Biochemist: The target is a plasmid stabilization system protein from Planctomycetota, and the binder is a nanobody.

Target sequence: MARVRYSQLASSDLYENSEFIARDKPEAAYRWVEKIESACRTLATNPEMGQRRISKNHGPCRSFSCGSYVIFFRALDDGVEIVRIVRGERDLDNV

Starting design: QVQLQESGGGLVQPGGSLRLSCAASGFVLSVHVMSWVRQAPGEGREWVSGIGGLSGKTDYADSVKGRFTIARDNVKNTLYLLMDSLKSDDTAVYYCAKISNDGSIRDIGAISSWGQGTQVTVSS

In silico complex, binder last:
Amino acid sequence: MARVRYSQLASSDLYENSEFIARDKPEAAYRWVEKIESACRTLATNPEMGQRRISKNHGPCRSFSCGSYVIFFRALDDGVEIVRIVRGERDLDNV
Amino acid sequence: QVQLQESGGGLVQPGGSLRLSCAASGFVLSVHVMSWVRQAPGEGREWVSGIGGLSGKTDYADSVKGRFTIARDNVKNTLYLLMDSLKSDDTAVYYCAKISNDGSIRDIGAISSWGQGTQVTVSS
Repeated sequence: MARVRYSQLASSDLYENSEFIARDKPEAAYRWVEKIESACRTLATNPEMGQRRISKNHGPCRSFSCGSYVIFFRALDDGVEIVRIVRGERDLDNV
Repeated sequence: QVQLQESGGGLVQPGGSLRLSCAASGFVLSVHVMSWVRQAPGEGREWVSGIGGLSGKTDYADSVKGRFTIARDNVKNTLYLLMDSLKSDDTAVYYCAKISNDGSIRDIGAISSWGQGTQVTVSS
């Protein structure tokens, strides 16, 4: 059974991004959260997806694009840990 | 996968207290409306309390207001129900529930996930 574990930073990313979207359109924030969480469950069963990265702040990981956002994650023995969830226009190497 | 695991139930005398816990995995609890729902044997489900995701606002059924407190710990990804001044009418299986949308804290029809429940029995 594949597990999704959100790091404290990833949980904060999810909260802050959803709050930002909700300022404009609360329903869109709900849909965005569902989209991100669904993608994370897919990554848990397919931890080889995405691109290999070496994050300056988080070390070896993988990235996966989800809309205009990028999910940073790494494999666990039984799933994935979600490291960060950031907008795609940011400098991904400095995440 | 989305999983909710309730614990903390038990047998308690009238006037007693319990703290229920609900460990959530597979999603980030702080961005979802969460609730406690209870079901006594042979009865329908009754909404007990809820907490708004982003708002953090709490709400309670009239039958428990002033006696129960809903809380969450976003670091542990855990929801709590602190129950004080328990009465025999509080006897039920208590379920932790994730609401499928962020529009109605009281709407048990919008539950997308819930756990196996934990039994609370209040008897002398």

How does this design sit on the target?

Structural biologist: Mostly through CDR1, against a largely helical surface. Binder V28 rests on target Y6, S11 and L14, and binder V31 on target L14, Y15 and V33. Binder S30 lies against target Y15, while binder H32 hydrogen-bonds to target E37. From CDR2, L54 covers target Y15, S18 and E19, and from CDR3, N101 meets target Y30.

These structures and all the binding effects are computed, not measured. Numbering is sequential along each chain, with no antibody scheme.

Biochemist: Each round is compared with the best design so far, the incumbent. What does the binder substitution N101G do?

Structural biologist: Predicted binding is about the same. Asparagine lies against target Y30, whereas glycine only grazes it, so that packing seems to be worth little in this setting. The starting design remains the incumbent.

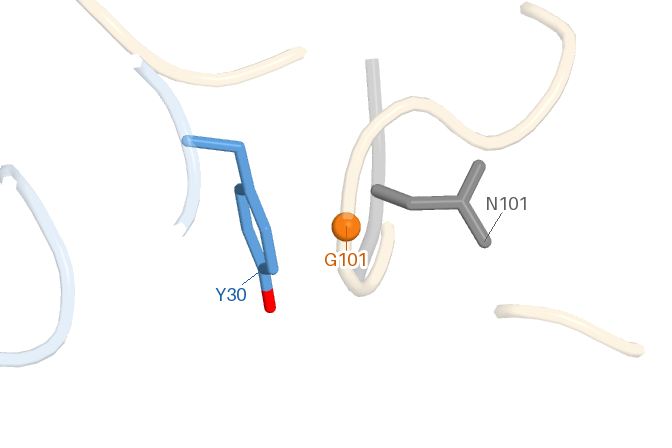
Binder N101G beside target Y30, with the old side chain in gray, the new residue in orange and the target in blue. Here and below, any dashes link polar atoms that lie close in one sampled model; only those that persist from model to model count as bonds in the text.

Biochemist: What about V28R, in CDR1?

Structural biologist: Predicted binding is far weaker. Valine fits against target Y6, S11 and L14, but with arginine there is no reliable model of the complex. My inference is that a long, charged side chain suits this mostly nonpolar patch poorly. V28 stays.

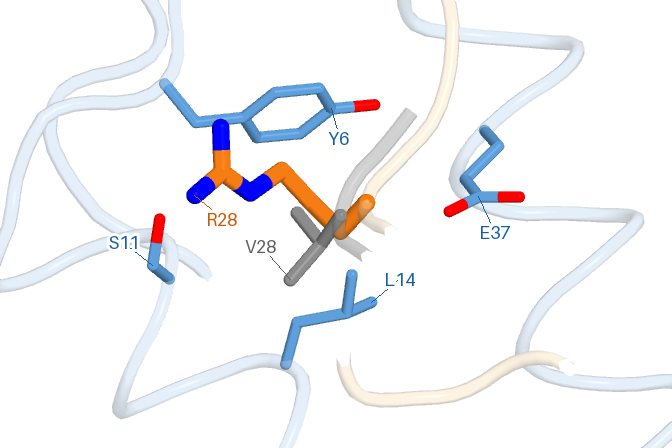
Binder V28R with target Y6, S11, L14 and E37.

Biochemist: And G26V, in the same loop?

Structural biologist: It weakens predicted binding, so glycine is kept. G26 only brushes target V4 and Y6, and the valine variant cannot be placed with confidence. Glycine may allow a backbone shape or a close approach that a branched residue hinders.

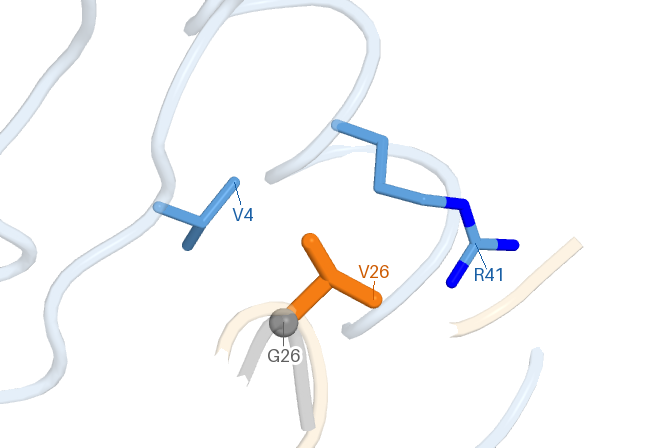
Binder G26V with target V4 and R41.

Biochemist: How does V33N fare, in the binder's CDR1?

Structural biologist: Predicted binding is stronger, and this variant becomes the incumbent. The valine has no steady contact with the target, while asparagine just reaches target Y30. A polar amide may be a better neighbor for the tyrosine hydroxyl, though so faint a contact hardly explains the gain.

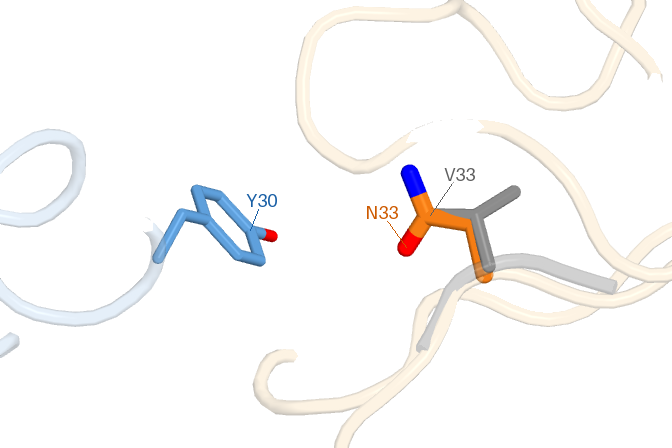
Binder V33N with target Y30.

Biochemist: With that carried forward, what does N101K do?

Structural biologist: It gives weaker predicted binding and is dropped. In this incumbent, binder N101 hydrogen-bonds to target E34. Lysine lies against that glutamate and forms a salt bridge, and binder framework residue V75 gains contact with target Q8. Those contacts don't explain the loss. Possibly the salt bridge fails to repay the cost of immobilizing a lysine and stripping away its water.

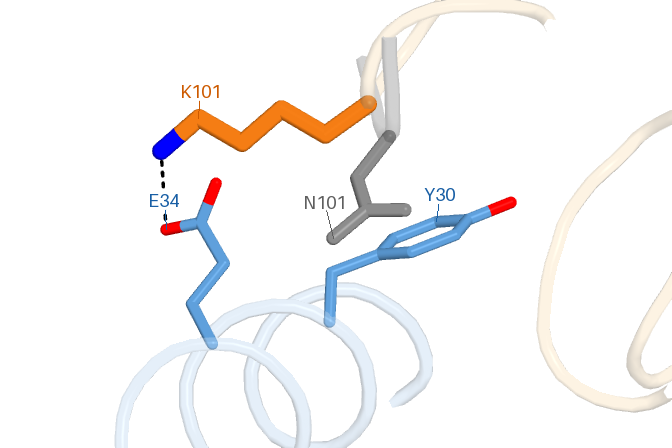
Binder N101K with target Y30 and E34.

Biochemist: What happens with G53L, in CDR2?

Structural biologist: Predicted binding strengthens, and L53 joins the incumbent. Glycine only skims target Y15, whereas leucine packs against target Y30. Meanwhile, binder L54 loses its packing on target Y15 and S18, and binder N101 its hydrogen bond to target E34. The new nonpolar contact with the tyrosine may outweigh those losses.

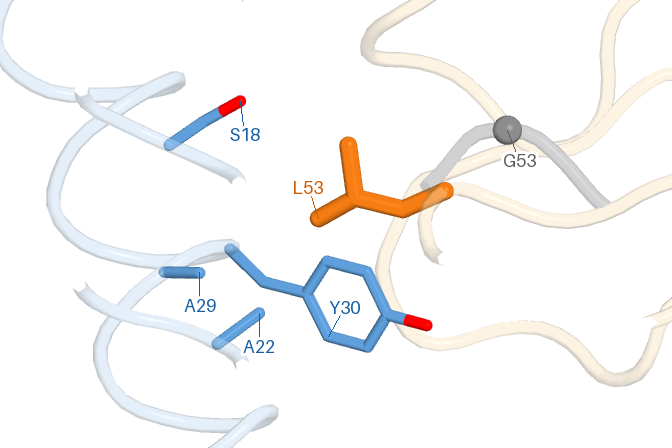
Binder G53L with target S18, A22, A29 and Y30.

Biochemist: And L53A, at that same position?

Structural biologist: Predicted binding is stronger again, so alanine replaces leucine in the incumbent. It touches target Y30 only lightly, but binder L54 now settles onto target Y15, S18 and E19. Since leucine beats glycine and alanine beats leucine, I infer that a side chain helps here, preferably one small enough to let its neighbor sit well.

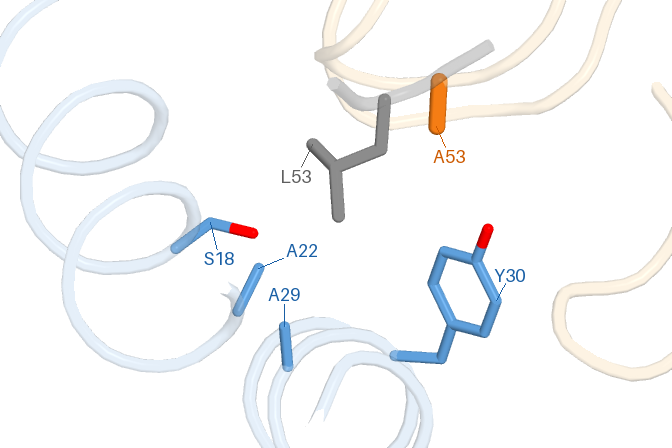
Binder L53A with target S18, A22, A29 and Y30.

Biochemist: Back in CDR1, what does V31W do?

Structural biologist: It makes predicted binding much weaker. Valine nestles among target L14, Y15 and V33, and the tryptophan variant has no dependable bound arrangement. Both residues are hydrophobic, so the likely problem is size, with too little room for an indole ring. The incumbent keeps V31.

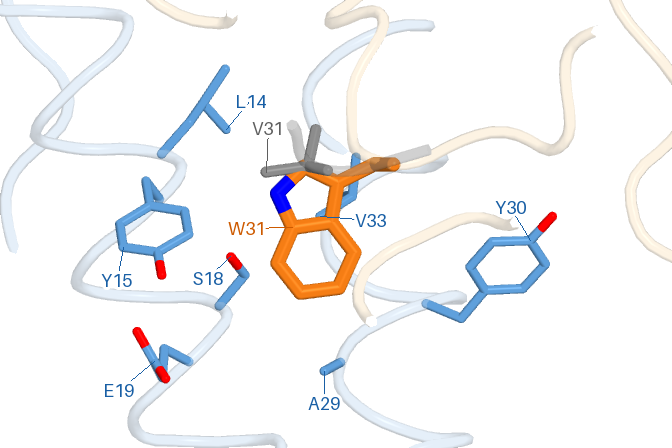
Binder V31W with target L14, Y15, S18, E19, A29, Y30 and V33.

Biochemist: How about F27I?

Structural biologist: Predicted binding is essentially unchanged, and F27 stays. Either residue makes only glancing contact with target Y6 and E37. In this design, at least, the aromatic ring at this CDR1 position appears dispensable.

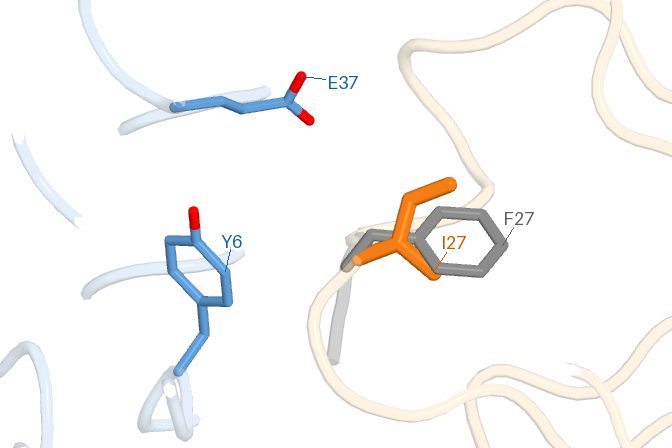
Binder F27I with target Y6 and E37.

Biochemist: And S30N, further along the loop?

Structural biologist: There is no real change in predicted binding. Asparagine leans on target Y15 as serine does, suggesting that either small polar residue fits. A hydrogen bond from binder N101 to target E34 reappears without evident benefit. Serine is retained.

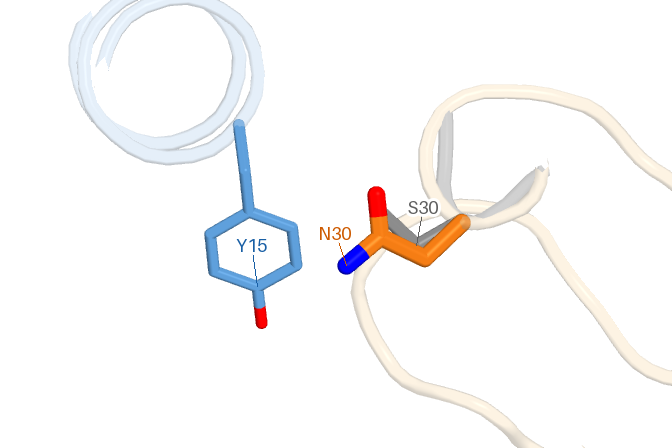
Binder S30N with target Y15.

Biochemist: What does N101S do in CDR3?

Structural biologist: Predicted binding stays about level. In the incumbent, N101 only brushes target Y30, V33, E34 and E37. Serine packs against target E34 and hydrogen-bonds to it, but such a bond may merely replace one with water. The substitution is not carried forward.

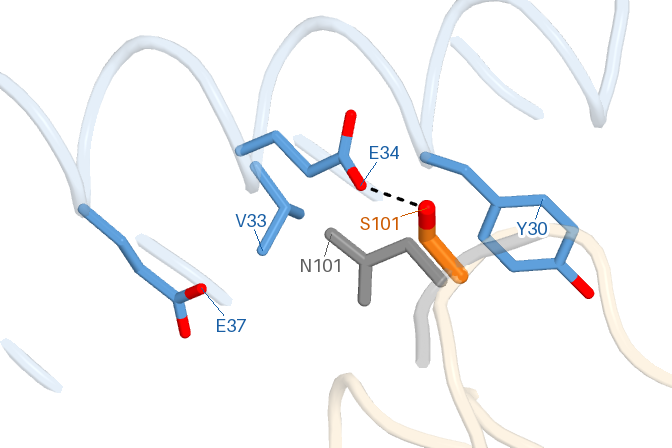
Binder N101S with target Y30, V33, E34 and E37.

Biochemist: And N101G, now that the binder has N33 and A53?

Structural biologist: This time predicted binding is stronger, and G101 enters the incumbent. Glycine itself only grazes target Y30 and E34. The gains lie elsewhere: binder N33 now hydrogen-bonds to target Y30 and packs against it, and binder A53 closes onto the same tyrosine. Removing the side chain may let these residues approach. That would fit the neutral result in the starting design, which has neither of them.

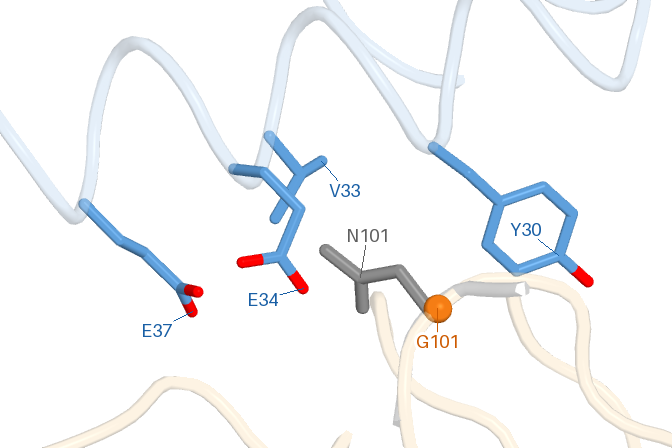
Binder N101G with target Y30, V33, E34 and E37.

Biochemist: What comes of H32N, in CDR1?

Structural biologist: Predicted binding is much the same, so H32 remains. Asparagine preserves the hydrogen bond to target E37, suggesting that either donor serves. Binder K98 gains a salt bridge to target E37, and the backbone of binder G101 a hydrogen bond to target E34, with no net advantage.

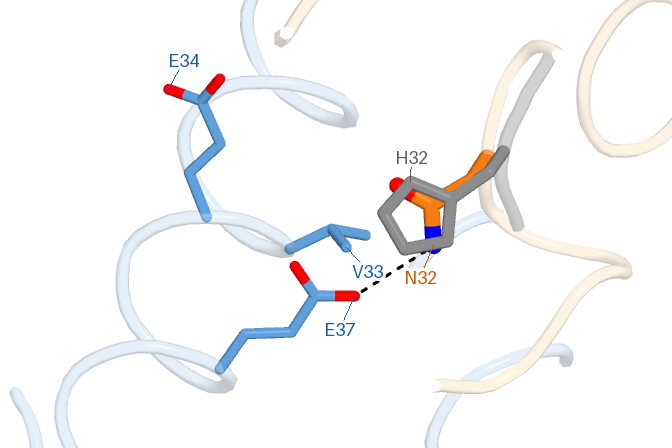
Binder H32N with target V33, E34 and E37.

Biochemist: And L54G, in CDR2?

Structural biologist: That substitution weakens predicted binding. Leucine spreads over target Y15, S18 and E19, with a backbone hydrogen bond to Y15, while glycine scarcely reaches Y15 and E19. Binder N33 and A53 also lose their packing on target Y30. The leucine, which is kept, probably both buries surface and steadies the neighboring contacts.

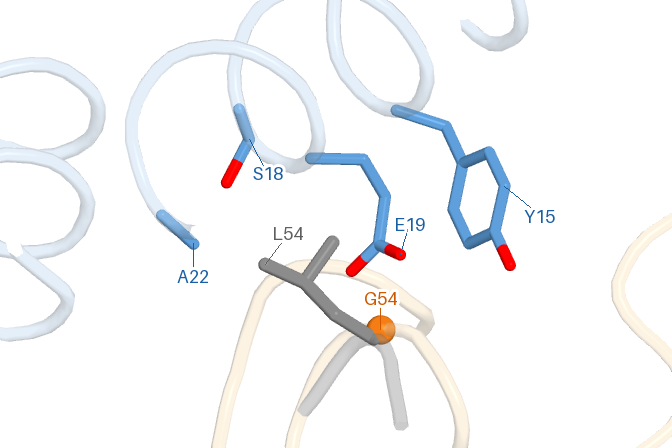
Binder L54G with target Y15, S18, E19 and A22.

Biochemist: How does S30G compare with the incumbent?

Structural biologist: The two are about equal in predicted binding, and the incumbent stands. Serine's packing on target Y15 dwindles to a light touch with glycine, so that side-chain contact seems to contribute little.

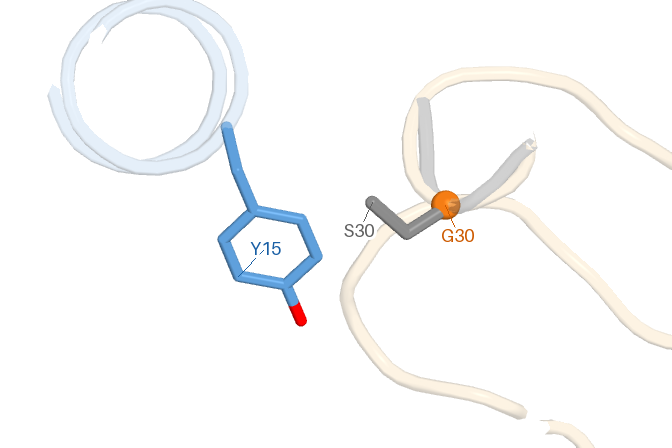
Binder S30G with target Y15.

Biochemist: What about F27L?

Structural biologist: Predicted binding comes out weaker, and phenylalanine stays. Both residues only skim target Y6 and E37, yet binder N33 loses its hydrogen bond and packing with target Y30, and binder A53 its packing there. The effect may travel through the shape of CDR1. Local contacts don't explain why isoleucine is tolerated and leucine is not, and those rounds also start from different incumbents.

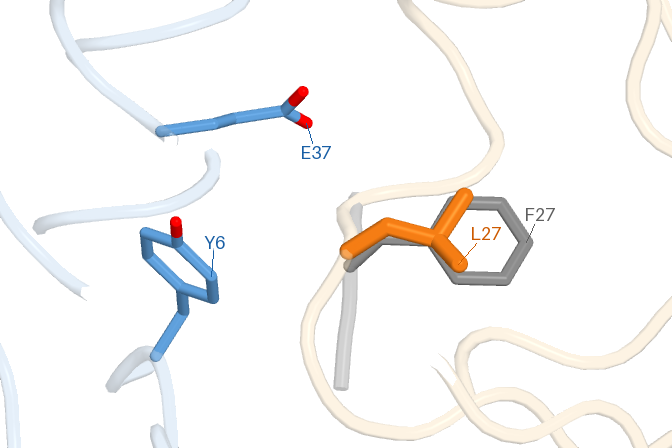
Binder F27L with target Y6 and E37.

Biochemist: What does N33D do in the binder?

Structural biologist: It leaves predicted binding weaker. Aspartate still hydrogen-bonds to target Y30, but lacks asparagine's packing there, and binder A53 loses its packing on that tyrosine too. The shapes are similar, so charge is the likely cause: a carboxylate is costly to bury, and this target helix already carries E34 and E37. Asparagine is kept.

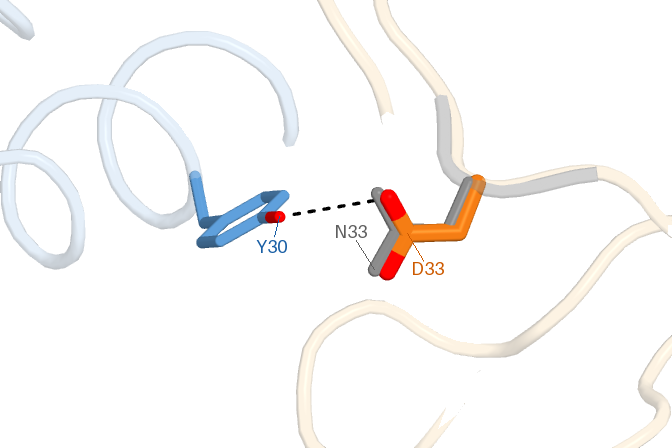
Binder N33D with target Y30.

Biochemist: And the binder substitution S30Y?

Structural biologist: Predicted binding is far weaker, so serine stays. The new tyrosine still lies against target Y15 and adds a hydrogen bond to the backbone of target S11. However, binder N33 and A53 lose their packing on target Y30, and binder L54 its backbone hydrogen bond to target Y15. As glycine and asparagine are tolerated, I suspect the bulky ring shifts the binder out of place.

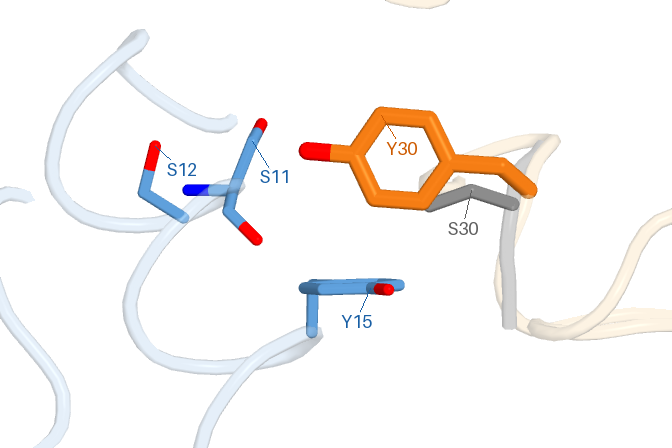
Binder S30Y with target S11, S12 and Y15.

Biochemist: What happens with V28D?

Structural biologist: Predicted binding weakens sharply, and valine is retained. In place of its fit against target Y6, S11 and L14, there is no trustworthy pose to inspect. Arginine and aspartate differ in length and sign yet both fare badly, which suggests that this patch disfavors charge.

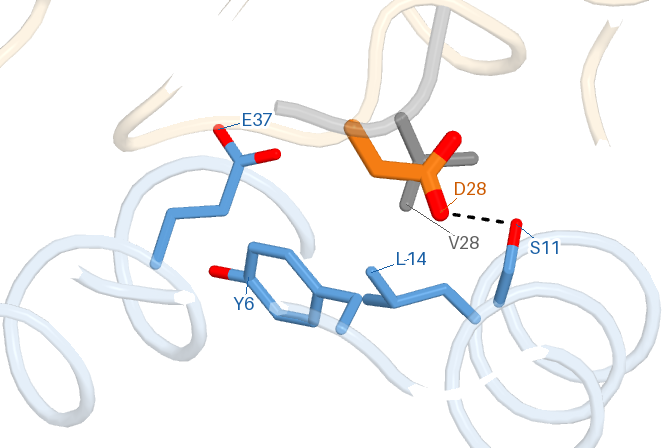
Binder V28D with target Y6, S11, L14 and E37.

Biochemist: Which design is best overall?

Structural biologist: The one carrying V33N, G53A and N101G, whose predicted binding is far stronger than that of the start.

Final design: QVQLQESGGGLVQPGGSLRLSCAASGFVLSVHNMSWVRQAPGEGREWVSGIGALSGKTDYADSVKGRFTIARDNVKNTLYLLMDSLKSDDTAVYYCAKISGDGSIRDIGAISSWGQGTQVTVSS

Its interface is modelled with confidence. Binder V28, S30, V31, H32 and L54 keep their original partners, while binder N33, A53 and D102 gather around target Y30. Backbone hydrogen bonds link binder L54 to target Y15 and binder V75 to target Q8.

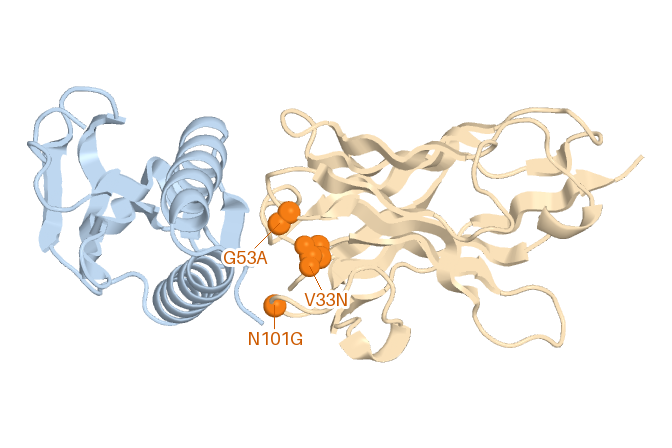
The whole final complex, with the target in pale blue, the binder in pale orange and side chains that differ from the start as orange spheres.

Biochemist: So what does this target want from a binder?

Structural biologist: The predictions favor compact hydrophobic residues at binder positions 28 and 31, around target L14, and leucine at 54, across target Y15, S18 and E19. Target Y30 is best served by a neutral asparagine at binder 33 and a small alanine at 53, with glycine at 101 helping once those are present. For target E37, a hydrogen-bond donor at binder 32 appears suitable, whether histidine or asparagine.

On the binder, they also favor keeping G26 and F27, and a small residue at 30. They disfavor charge at 28, aspartate at 33, lysine at 101 and large aromatic rings at 30 or 31. An added hydrogen bond or salt bridge is no assurance of stronger predicted binding, especially if it disturbs the fit around target Y15 and Y30.